User: Which surface of the DUF882 domain-containing protein from a Chlorobiota bacterium does this 75-residue minibinder cover, and what does it offer a binder? These are the two starting chains, each numbered from 1.
Target: MPVKRYSVTTDGDQPVGRHFKVSEFACRDGSDTVLISSETVELLDKIREYYDAPVHINSGYRTPTYNRSIGGAKHSQHMLGTAADFVVRGKTPQEVQRDLKAGKIFGEHMGGLGCYRSFTHIDTGPKRRWQG
Starting binder: DKVEELRKALEKIMKKLENGEIDAETAGDKMIKLYFKYFEENGDDEDIQKVYFEFQDKLYQYVEENGLPEYFQLH

The two are predicted to dock like this:
């Protein structure tokens, strides 16, 4: 089951994957509903384990309204619950992006990888690559 | 039944795209509306989600193979 619906109020402290909690993926607009893909969390778990360092989720699930308000892509994977923008404590985004492109963390990534100056975007949608 | 209902709706969107009746942006808009509709009604149903993501892949493959706007290749 790739995507599940959770409630921040009811499920916020519930573990998802090996290193994360539901609340970490909640939409920044304060919505109670959050969509989370188990496939995307698995990738984040592998990143967390590879660096042995905390991974902070800057943006996970986005409601359609919130996504529009911040100028997000019209068909953003964040709206489906399959994407995360993240940073790794003690690592630069560039270092993380370099390792991901080289296949060092979990081999060739078959989803989206967005390379931004201050964070990294990863998703389990169709394969795509871009510079932010 | 819901699985086949969704599959037929997604097939129809793809056929309209392939026939030139709608552009890829419109096809994507229609598909994402179906995602939320069926997810709201059937969210945890593995077969519903599998069908949706199968057709999302088909849409993006069609866009790439036909050199359509980069809009779908970002984010």
């Amino acid at each position: 089951m790739p995507v599940k619906r959770y409630s921040v109020t009811t499920d916020g402290d519930q573990p998802v994957g090996r290193h994360f909690k539901v609340s970490e993926f909640a939409c920044r607009d304060g919505s109670d509903t959050v969509l989370i893909s188990s496939e995307t969390v698995e990738l984040l778990d592998k990143i967390r384990e590879y660096y042995d360092a905390p991974v902070h989720i800057n943006s996970g699930y986005r409601t359609p309204t919130y996504n529009r308000s911040i100028g997000g892509a019209k068909h953003s994977q964040h709206m489906l619950g399959t994407a995360a923008d993240f940073v790794v404590r003690g690592k630069t985004p560039q270092e993380v992006q370099r390792d991901l492109k080289a296949g060092k963390i979990f081999g060739e990534h078959m989803g989206g990888l967005g390379c931004y100056r201050s964070f990294t975007h990863i998703d389990t949608g169709p394969k795509r690559r871009w510079q932010g | 039944d819901k699985v086949e209902e969704l599959r037929k709706a997604l097939e129809k969107i793809m056929k309209k795209l392939e026939n030139g009746e709608i552009d890829a942006e419109t096809a994507g808009d229609k598909m994402i509306k179906l995602y939320f509709k069926y997810f709201e009604e059937n969210g945890d149903d593995e077969d519903i989600q599998k069908v949706y993501f199968e057709f999302q892949d088909k849409l993006y493959q069609y866009v790439e193979e036909n050199g359509l706007p980069e809009y779908f290749q970002l984010h």

Expert: It covers a mostly greasy surface edged with positive charge. On the target, the N-terminal stretch M1 to R5 lies beside L35. Next to it are Y61, P64 and the helix residues M79 and L80, then the loop from A73 to S76, and finally P126, R128 and W130. K4, R5, K74 and R128 supply the positive charge. The binder lays helix 2, helix 3 and its C-terminal tail across this area. Everything here, structures and binding effects alike, is computed; nothing has been measured in a laboratory.

User: Start with Q49->K. The binder's Q49, on helix 3, lies against target P2 and V3, and its side chain hydrogen-bonds to the backbone of V3. How would you rate this replacement as a modification to the binder's binding?

Expert: Harmful, most likely, and the predicted loss is large. K49 has no reliably modelled position at the interface, so the contacts of Q49 can't be counted on. A likely reason is charge: lysine brings a positive group close to target K4 and R5, where glutamine is neutral. Q49 stays.

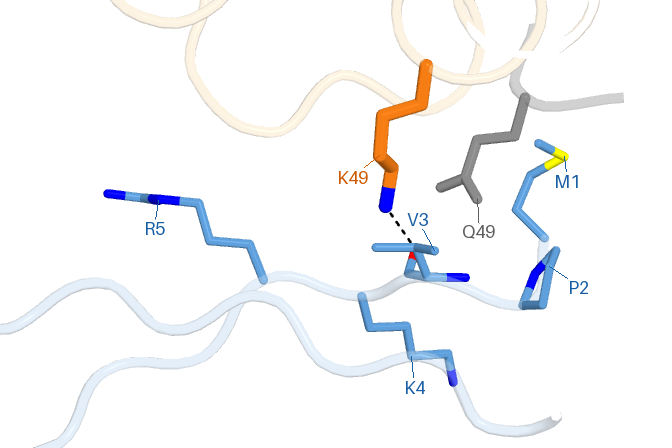
Q49->K in close-up, with the old side chain gray, the new one orange and target residues M1, P2, V3, K4 and R5 blue. Dashes in these pictures mark polar contacts in a single prediction; a bond that most other predictions lack is treated as absent in the text.

User: Next, a double variant: F39->L with Y71->F. F39, on helix 2, covers target V3, R5 and L35, while Y71, in the C-terminal loop, has no steady contact with the target. Pick the right word for its binding: stronger or weaker?

Expert: Weaker, by prediction, and plainly so. L39 keeps only a faint contact with R5, and F71 is as idle as Y71 was. The binder's D44 gains a contact with target K4, but that doesn't rescue the variant. The smaller, non-aromatic leucine probably covers less of the target, though the pair can't show how much either replacement contributes. The starting design remains the reference.

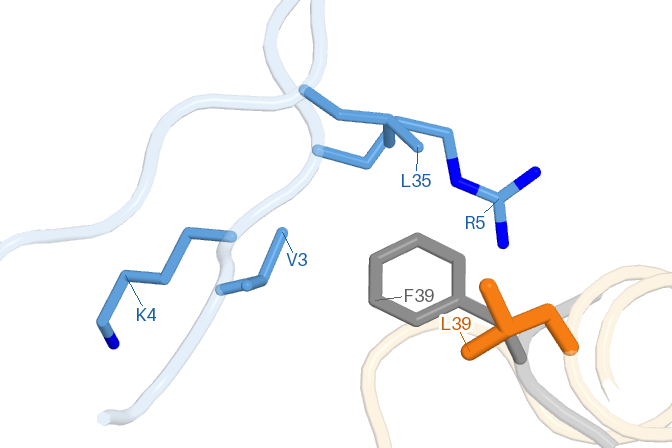
The F39->L replacement, shown with target residues V3, K4, R5 and L35.

User: What's the binding outcome of Q56->T? The binder's Q56, on helix 3, hydrogen-bonds to target Q77 and rests against P126.

Expert: A large reduction is predicted. T56 has no dependable placement against the target. Threonine is shorter than glutamine and lacks its amide, so it probably can't replace both contacts. Q56 is kept.

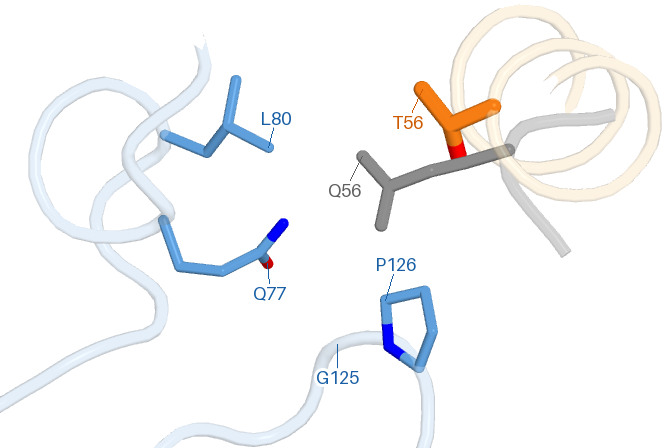
The Q56->T replacement, shown with target residues Q77, L80, G125 and P126.

User: I'm tempted to drop D45->S from the panel. D45 is in the loop between helices 2 and 3 and has no steady target contact. Would that mean missing a better binder?

Expert: No, it is expected to bind about the same. S45 also makes no steady contact, so losing the negative charge here appears to matter little. The reference doesn't change.

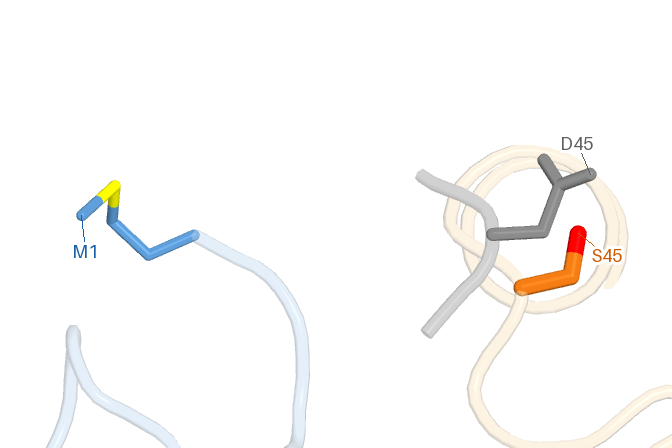
The D45->S replacement, shown with target residue M1.

User: Can you tell me whether F72->I improves or worsens binding to the target? F72 is in the binder's C-terminal loop, against target H75.

Expert: Neither; it looks neutral in the predictions. I72 loses the steady contact with target H75. Elsewhere, F39 gains a backbone hydrogen bond to target R5, and D44 reaches K4 and the backbone of R5. Those gains may offset the loss. F72 stays in the reference.

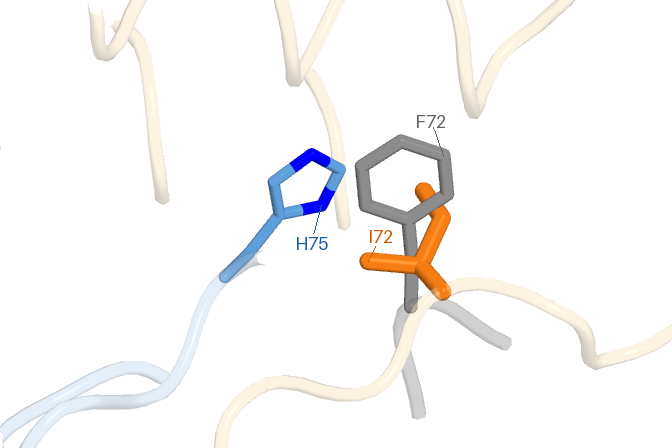
The F72->I replacement, shown with target residue H75.

User: Does F36->L compromise recognition of the target? F36, on helix 2, sits against target P64 and M79.

Expert: Yes, recognition is predicted to be compromised, by a plain margin. L36 has only light contact with P64, M79 and L80. The salt bridges from the binder's E25 and D29 to target K74 also disappear, as does D29's backbone hydrogen bond to target H75. Leucine probably fills this greasy pocket less well than the larger phenylalanine ring. F36 stays.

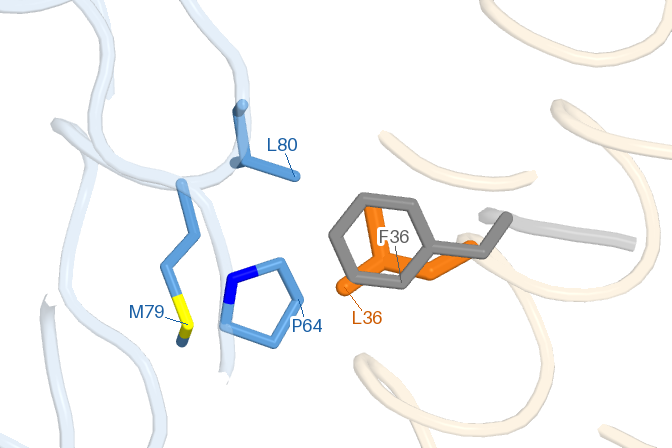
The F36->L replacement, shown with target residues P64, M79 and L80.

User: Now Q73->Y, in the C-terminal loop. Q73 has only slight contact with target R128 and W130. Rate it as a modification to the binder's binding.

Expert: Beneficial, most likely, and by a plain margin. Y73 lies against target R128 and also forms a backbone hydrogen bond to it. An aromatic ring offers more surface than glutamine, and it can sit favorably against arginine's positive group, which may be the reason. Y73 joins the reference.

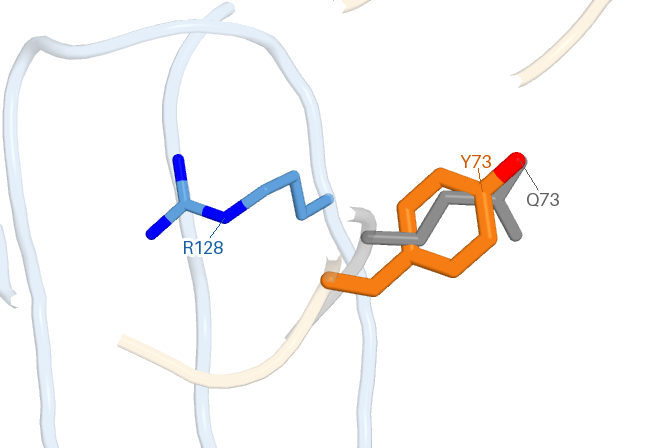
The Q73->Y replacement, shown with target residue R128.

User: With Y73 in place, consider F39->I. The old ring still covers target V3, R5 and L35. Pick the right word for this variant's binding: stronger or weaker?

Expert: Weaker, by a plain predicted margin. I39 is left with a faint contact to R5. The binder's H75 gains a hydrogen bond to target Y116, which doesn't make up the difference. Here F39 is changed alone, so the drop belongs to this position: a branched aliphatic side chain probably covers too little of what the ring covered. F39 stays.

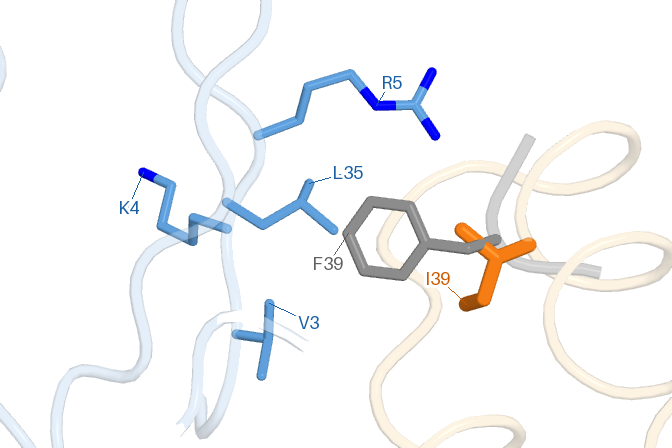
The F39->I replacement, shown with target residues V3, K4, R5 and L35.

User: What's the binding outcome of F72->L, also on the Y73 reference? F72 touches target H75.

Expert: An improvement, plain in size, is predicted. L72 lies against both K74 and H75 of the target and adds a backbone-to-backbone hydrogen bond with H75. The binder's own H75 also gains a hydrogen bond to target Y116. The flexible leucine may simply fit here, keeping a greasy contact that I72 lost in the earlier background. L72 is carried forward.

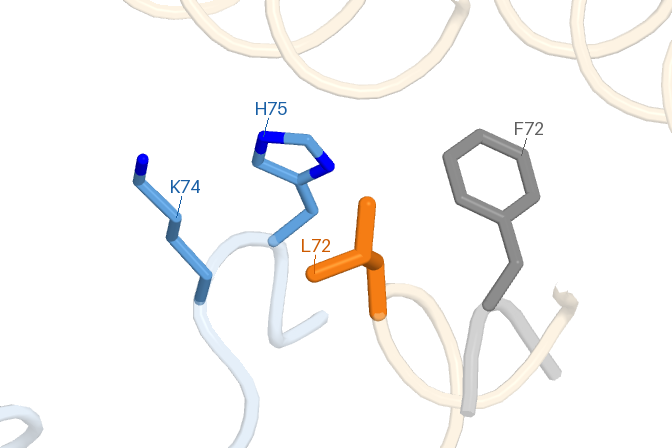
The F72->L replacement, shown with target residues K74 and H75.

User: I'm tempted to drop Y52->L. In the current reference, Y52 on helix 3 only grazes target L80. Would that mean missing a better binder?

Expert: Yes, keep it; it is predicted to bind better, by a plain margin. Yet L52 itself has no steady target contact. The one gain is a backbone hydrogen bond from the binder's E25 to target H75, some way off, so the contacts don't really explain the improvement. L52 enters the reference.

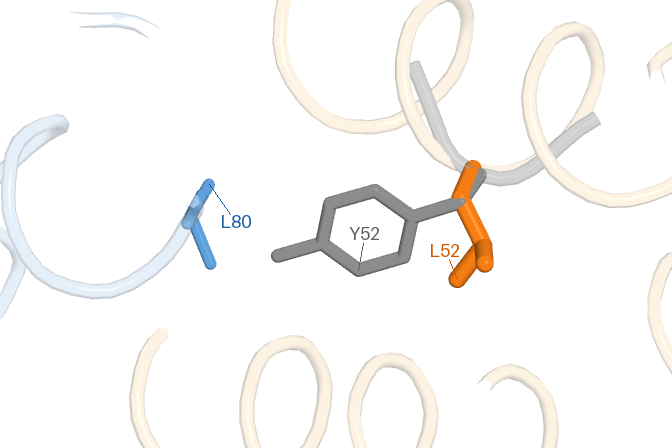
The Y52->L replacement, shown with target residue L80.

User: Can you tell me whether D29->I improves or worsens binding to the target? D29, on helix 2, has a salt bridge with target K74 and hydrogen bonds to target H75 through both its side chain and its backbone.

Expert: It worsens it, with a large predicted loss. I29 merely brushes K74 and H75. The binder's H75 moves against target W130, but that is no substitute. Isoleucine has no charge to pair with the lysine and no polar group to offer the histidine, which is the likely reason. D29 stays.

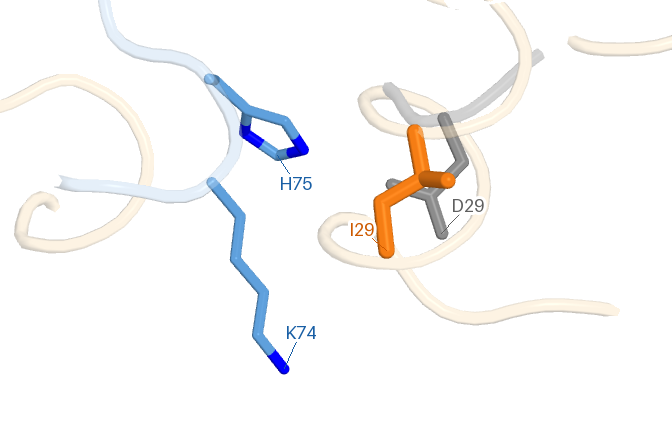
The D29->I replacement, shown with target residues K74 and H75.

User: Does Q56->K compromise recognition of the target? Q56 still hydrogen-bonds to target Q77 and touches P126.

Expert: Yes, recognition is expected to be badly compromised. K56 leaves both partners and lies against L80 instead, while the binder's H75 picks up a hydrogen bond to target R62. Lysine is long enough but has no amide, and the lost bond to Q77 is probably costly, as it may be with T56. Q56 is retained.

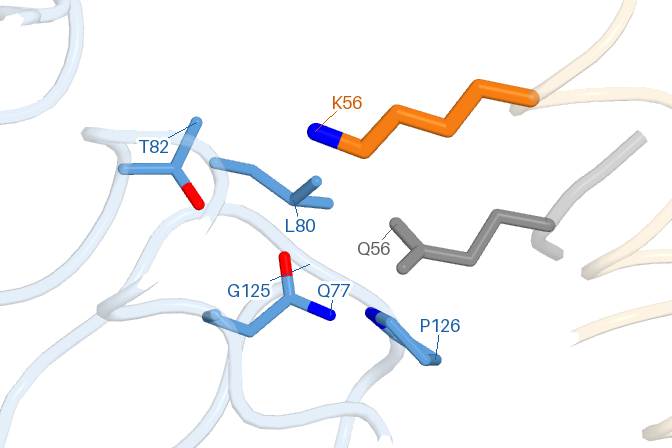
The Q56->K replacement, shown with target residues Q77, L80, T82, G125 and P126.

User: Another double variant: Y35->W with L72->N. Y35, on helix 2, touches target L80 and hydrogen-bonds to its backbone. L72 holds its contacts with K74 and H75. Rate the pair as a modification to the binder's binding.

Expert: Beneficial, most likely, and plainly so. W35 spreads over target V3, L35 and L80, while N72 has only a slight contact with A73. The binder's F36 now reaches target Y61, E46 reaches M1, and N42 forms a backbone hydrogen bond to R5. In exchange, Y73 loses its backbone bond to R128 and L74 its contact with W130. Tryptophan's larger aromatic surface suits this greasy patch, but the pair was not separated, so neither replacement can take the credit. Both are carried forward.

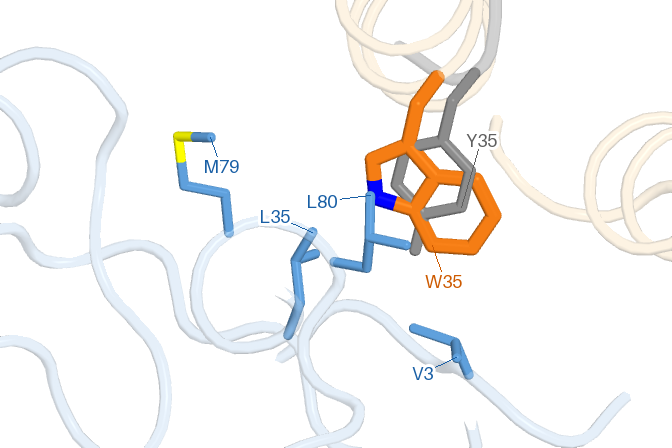
The Y35->W replacement, shown with target residues V3, L35, M79 and L80.

User: From that reference, take I32->M together with N72->L. I32, on helix 2, touches target H75, and N72 only grazes A73. Pick the right word for this variant's binding: stronger or weaker?

Expert: Weaker, with a large predicted drop. M32 touches H75, M79 and L80, and L72 regains its contact and backbone bond with H75. Y73 and L74 also recover their contacts with R128 and W130. Against that, W35 loses L35, F36 loses Y61, and E25 loses its backbone bond to H75. The added contacts don't account for so large a drop, and the two replacements can't be told apart. I32 and N72 stay.

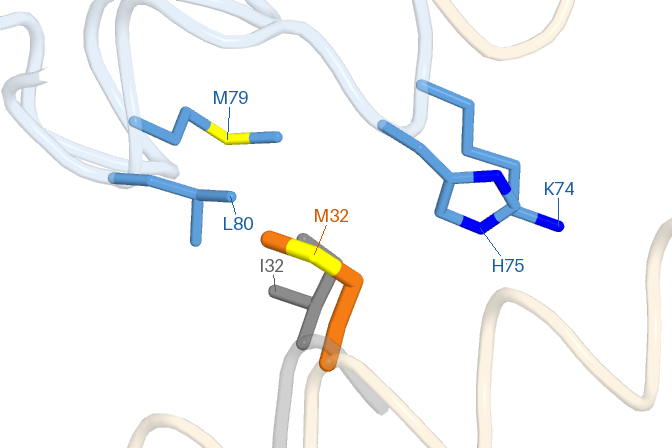
The I32->M replacement, shown with target residues K74, H75, M79 and L80.

User: What's the binding outcome of L74->N? L74, in the C-terminal loop, lies against target P126 and R128, with backbone hydrogen bonds to Q77 and R128.

Expert: A large reduction, according to the predictions. N74 hydrogen-bonds to R128 through its side chain and touches W130, but the contact with P126 and the backbone bonds are gone. At a distance, W35 loses L35, F36 loses Y61, and N42 loses its bond to R5. Polar asparagine is probably a poor stand-in for a greasy side chain beside proline. L74 stays.

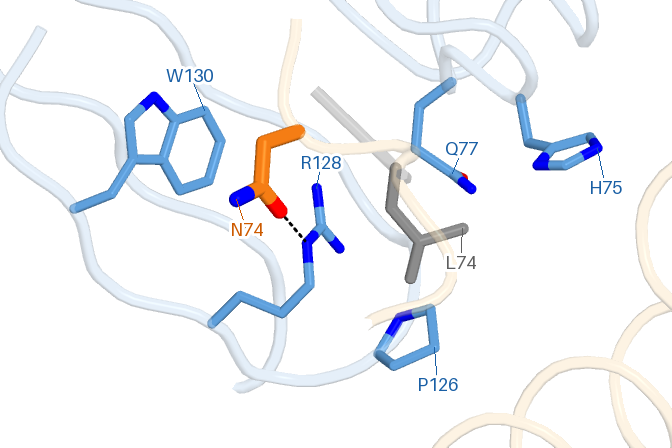
The L74->N replacement, shown with target residues H75, Q77, P126, R128 and W130.

User: I'm tempted to drop G43->K. G43 is in the loop after helix 2 and just grazes target M1. Would that mean missing a better binder?

Expert: No, drop it; binding is predicted to decline by a large margin. K43 puts its positive charge near target R5, and that repulsion is the likely problem. N42 loses its backbone bond to R5, F36 its contact with Y61, and E25 its backbone bond to H75. A new salt bridge from the binder's E40 to R5 doesn't compensate. G43 remains.

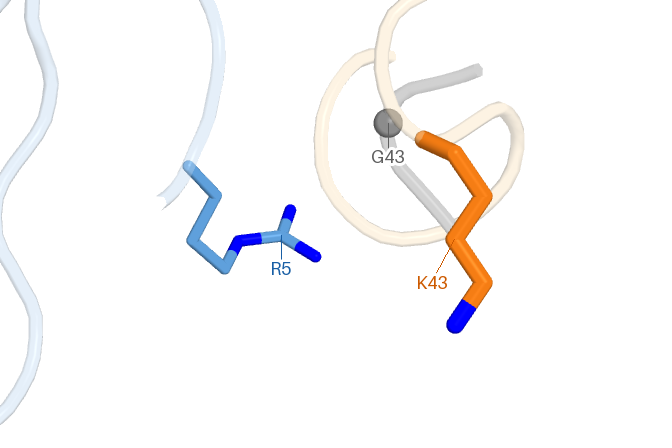
The G43->K replacement, shown with target residue R5.

User: Can you tell me whether K50->E improves or worsens binding to the target? K50 is on helix 3, with no steady target contact.

Expert: It worsens it, and the predicted loss is large. E50 doesn't touch the target either. N42 loses its backbone bond to R5 and L74 its backbone bond with Q77, but nothing in the contacts shows why a change at this position would cause that. K50 stays, with the reason open.

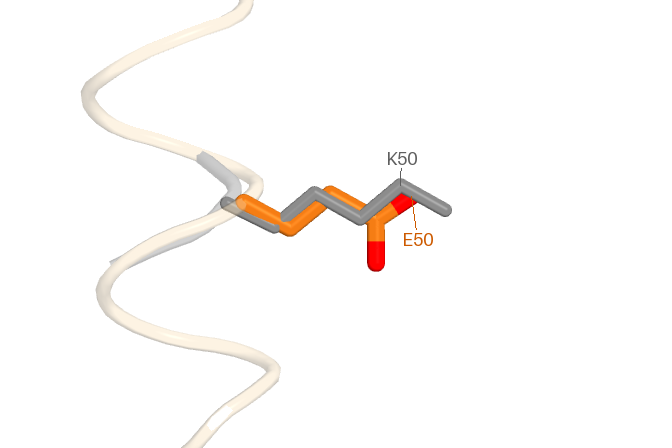
The K50->E replacement, with no target residue close enough to be drawn.

User: Does F36->L compromise recognition of the target in the present reference, where F36 touches target Y61, P64 and M79?

Expert: Yes, and severely, by prediction. L36 keeps P64 but loses Y61 and M79. W35 also loses L35, and N42 its bond to R5, while Y71 gains a hydrogen bond to target H75. As before, leucine probably offers too little surface for this pocket. F36 stays.

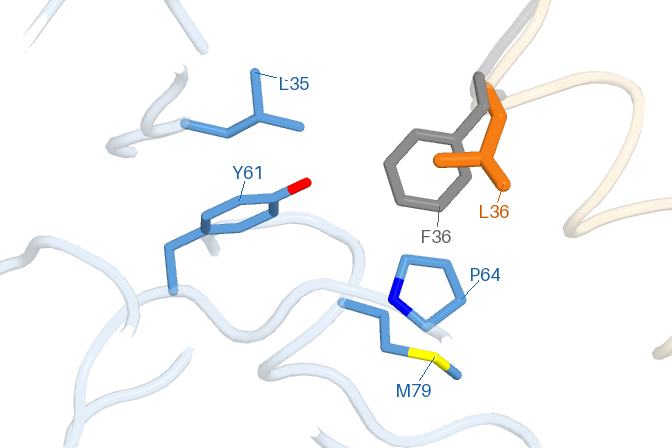
The F36->L replacement, shown with target residues L35, Y61, P64 and M79.

User: Which design is the overall best, then?

Expert: The reference as it stands, which is the starting design with Y35->W, Y52->L, F72->N and Q73->Y. It is predicted to bind far better than the start.
Final binder: DKVEELRKALEKIMKKLENGEIDAETAGDKMIKLWFKYFEENGDDEDIQKVLFEFQDKLYQYVEENGLPEYNYLH

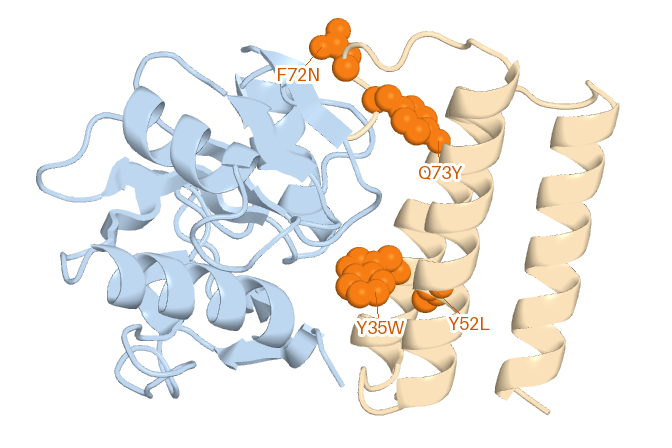
The whole final complex, with the target pale blue, the binder pale orange and the side chains that differ from the start as orange spheres.

User: So what does this target want from a binder?

Expert: The predictions favor large aromatic side chains on helix 2. F39 covers target V3, R5 and L35, and F36 fills the pocket of Y61, P64 and M79; smaller aliphatic residues do worse at both. W35 looks suited to V3, L35 and L80, though it was only tested alongside N72.

Polar side chains matter at particular points. An acid at 29 faces target K74 and H75, and glutamines at 49 and 56 serve the V3 backbone and Q77. In the tail, the predictions favor a greasy L74 beside P126 and R128, and an aromatic Y73, which lies against R128 at first and against target H75 in the final model. Position 72 is more tolerant: isoleucine is neutral, leucine helps in one background, and asparagine is accepted alongside W35.

What to avoid is added positive charge near target K4 and R5, as with lysine at 43 or 49, and any swap that gives up the Q56 amide. Lack of contact isn't a license to change a residue, either: D45->S is neutral, Y52->L helps and K50->E hurts badly, the last two for reasons the contacts leave unexplained.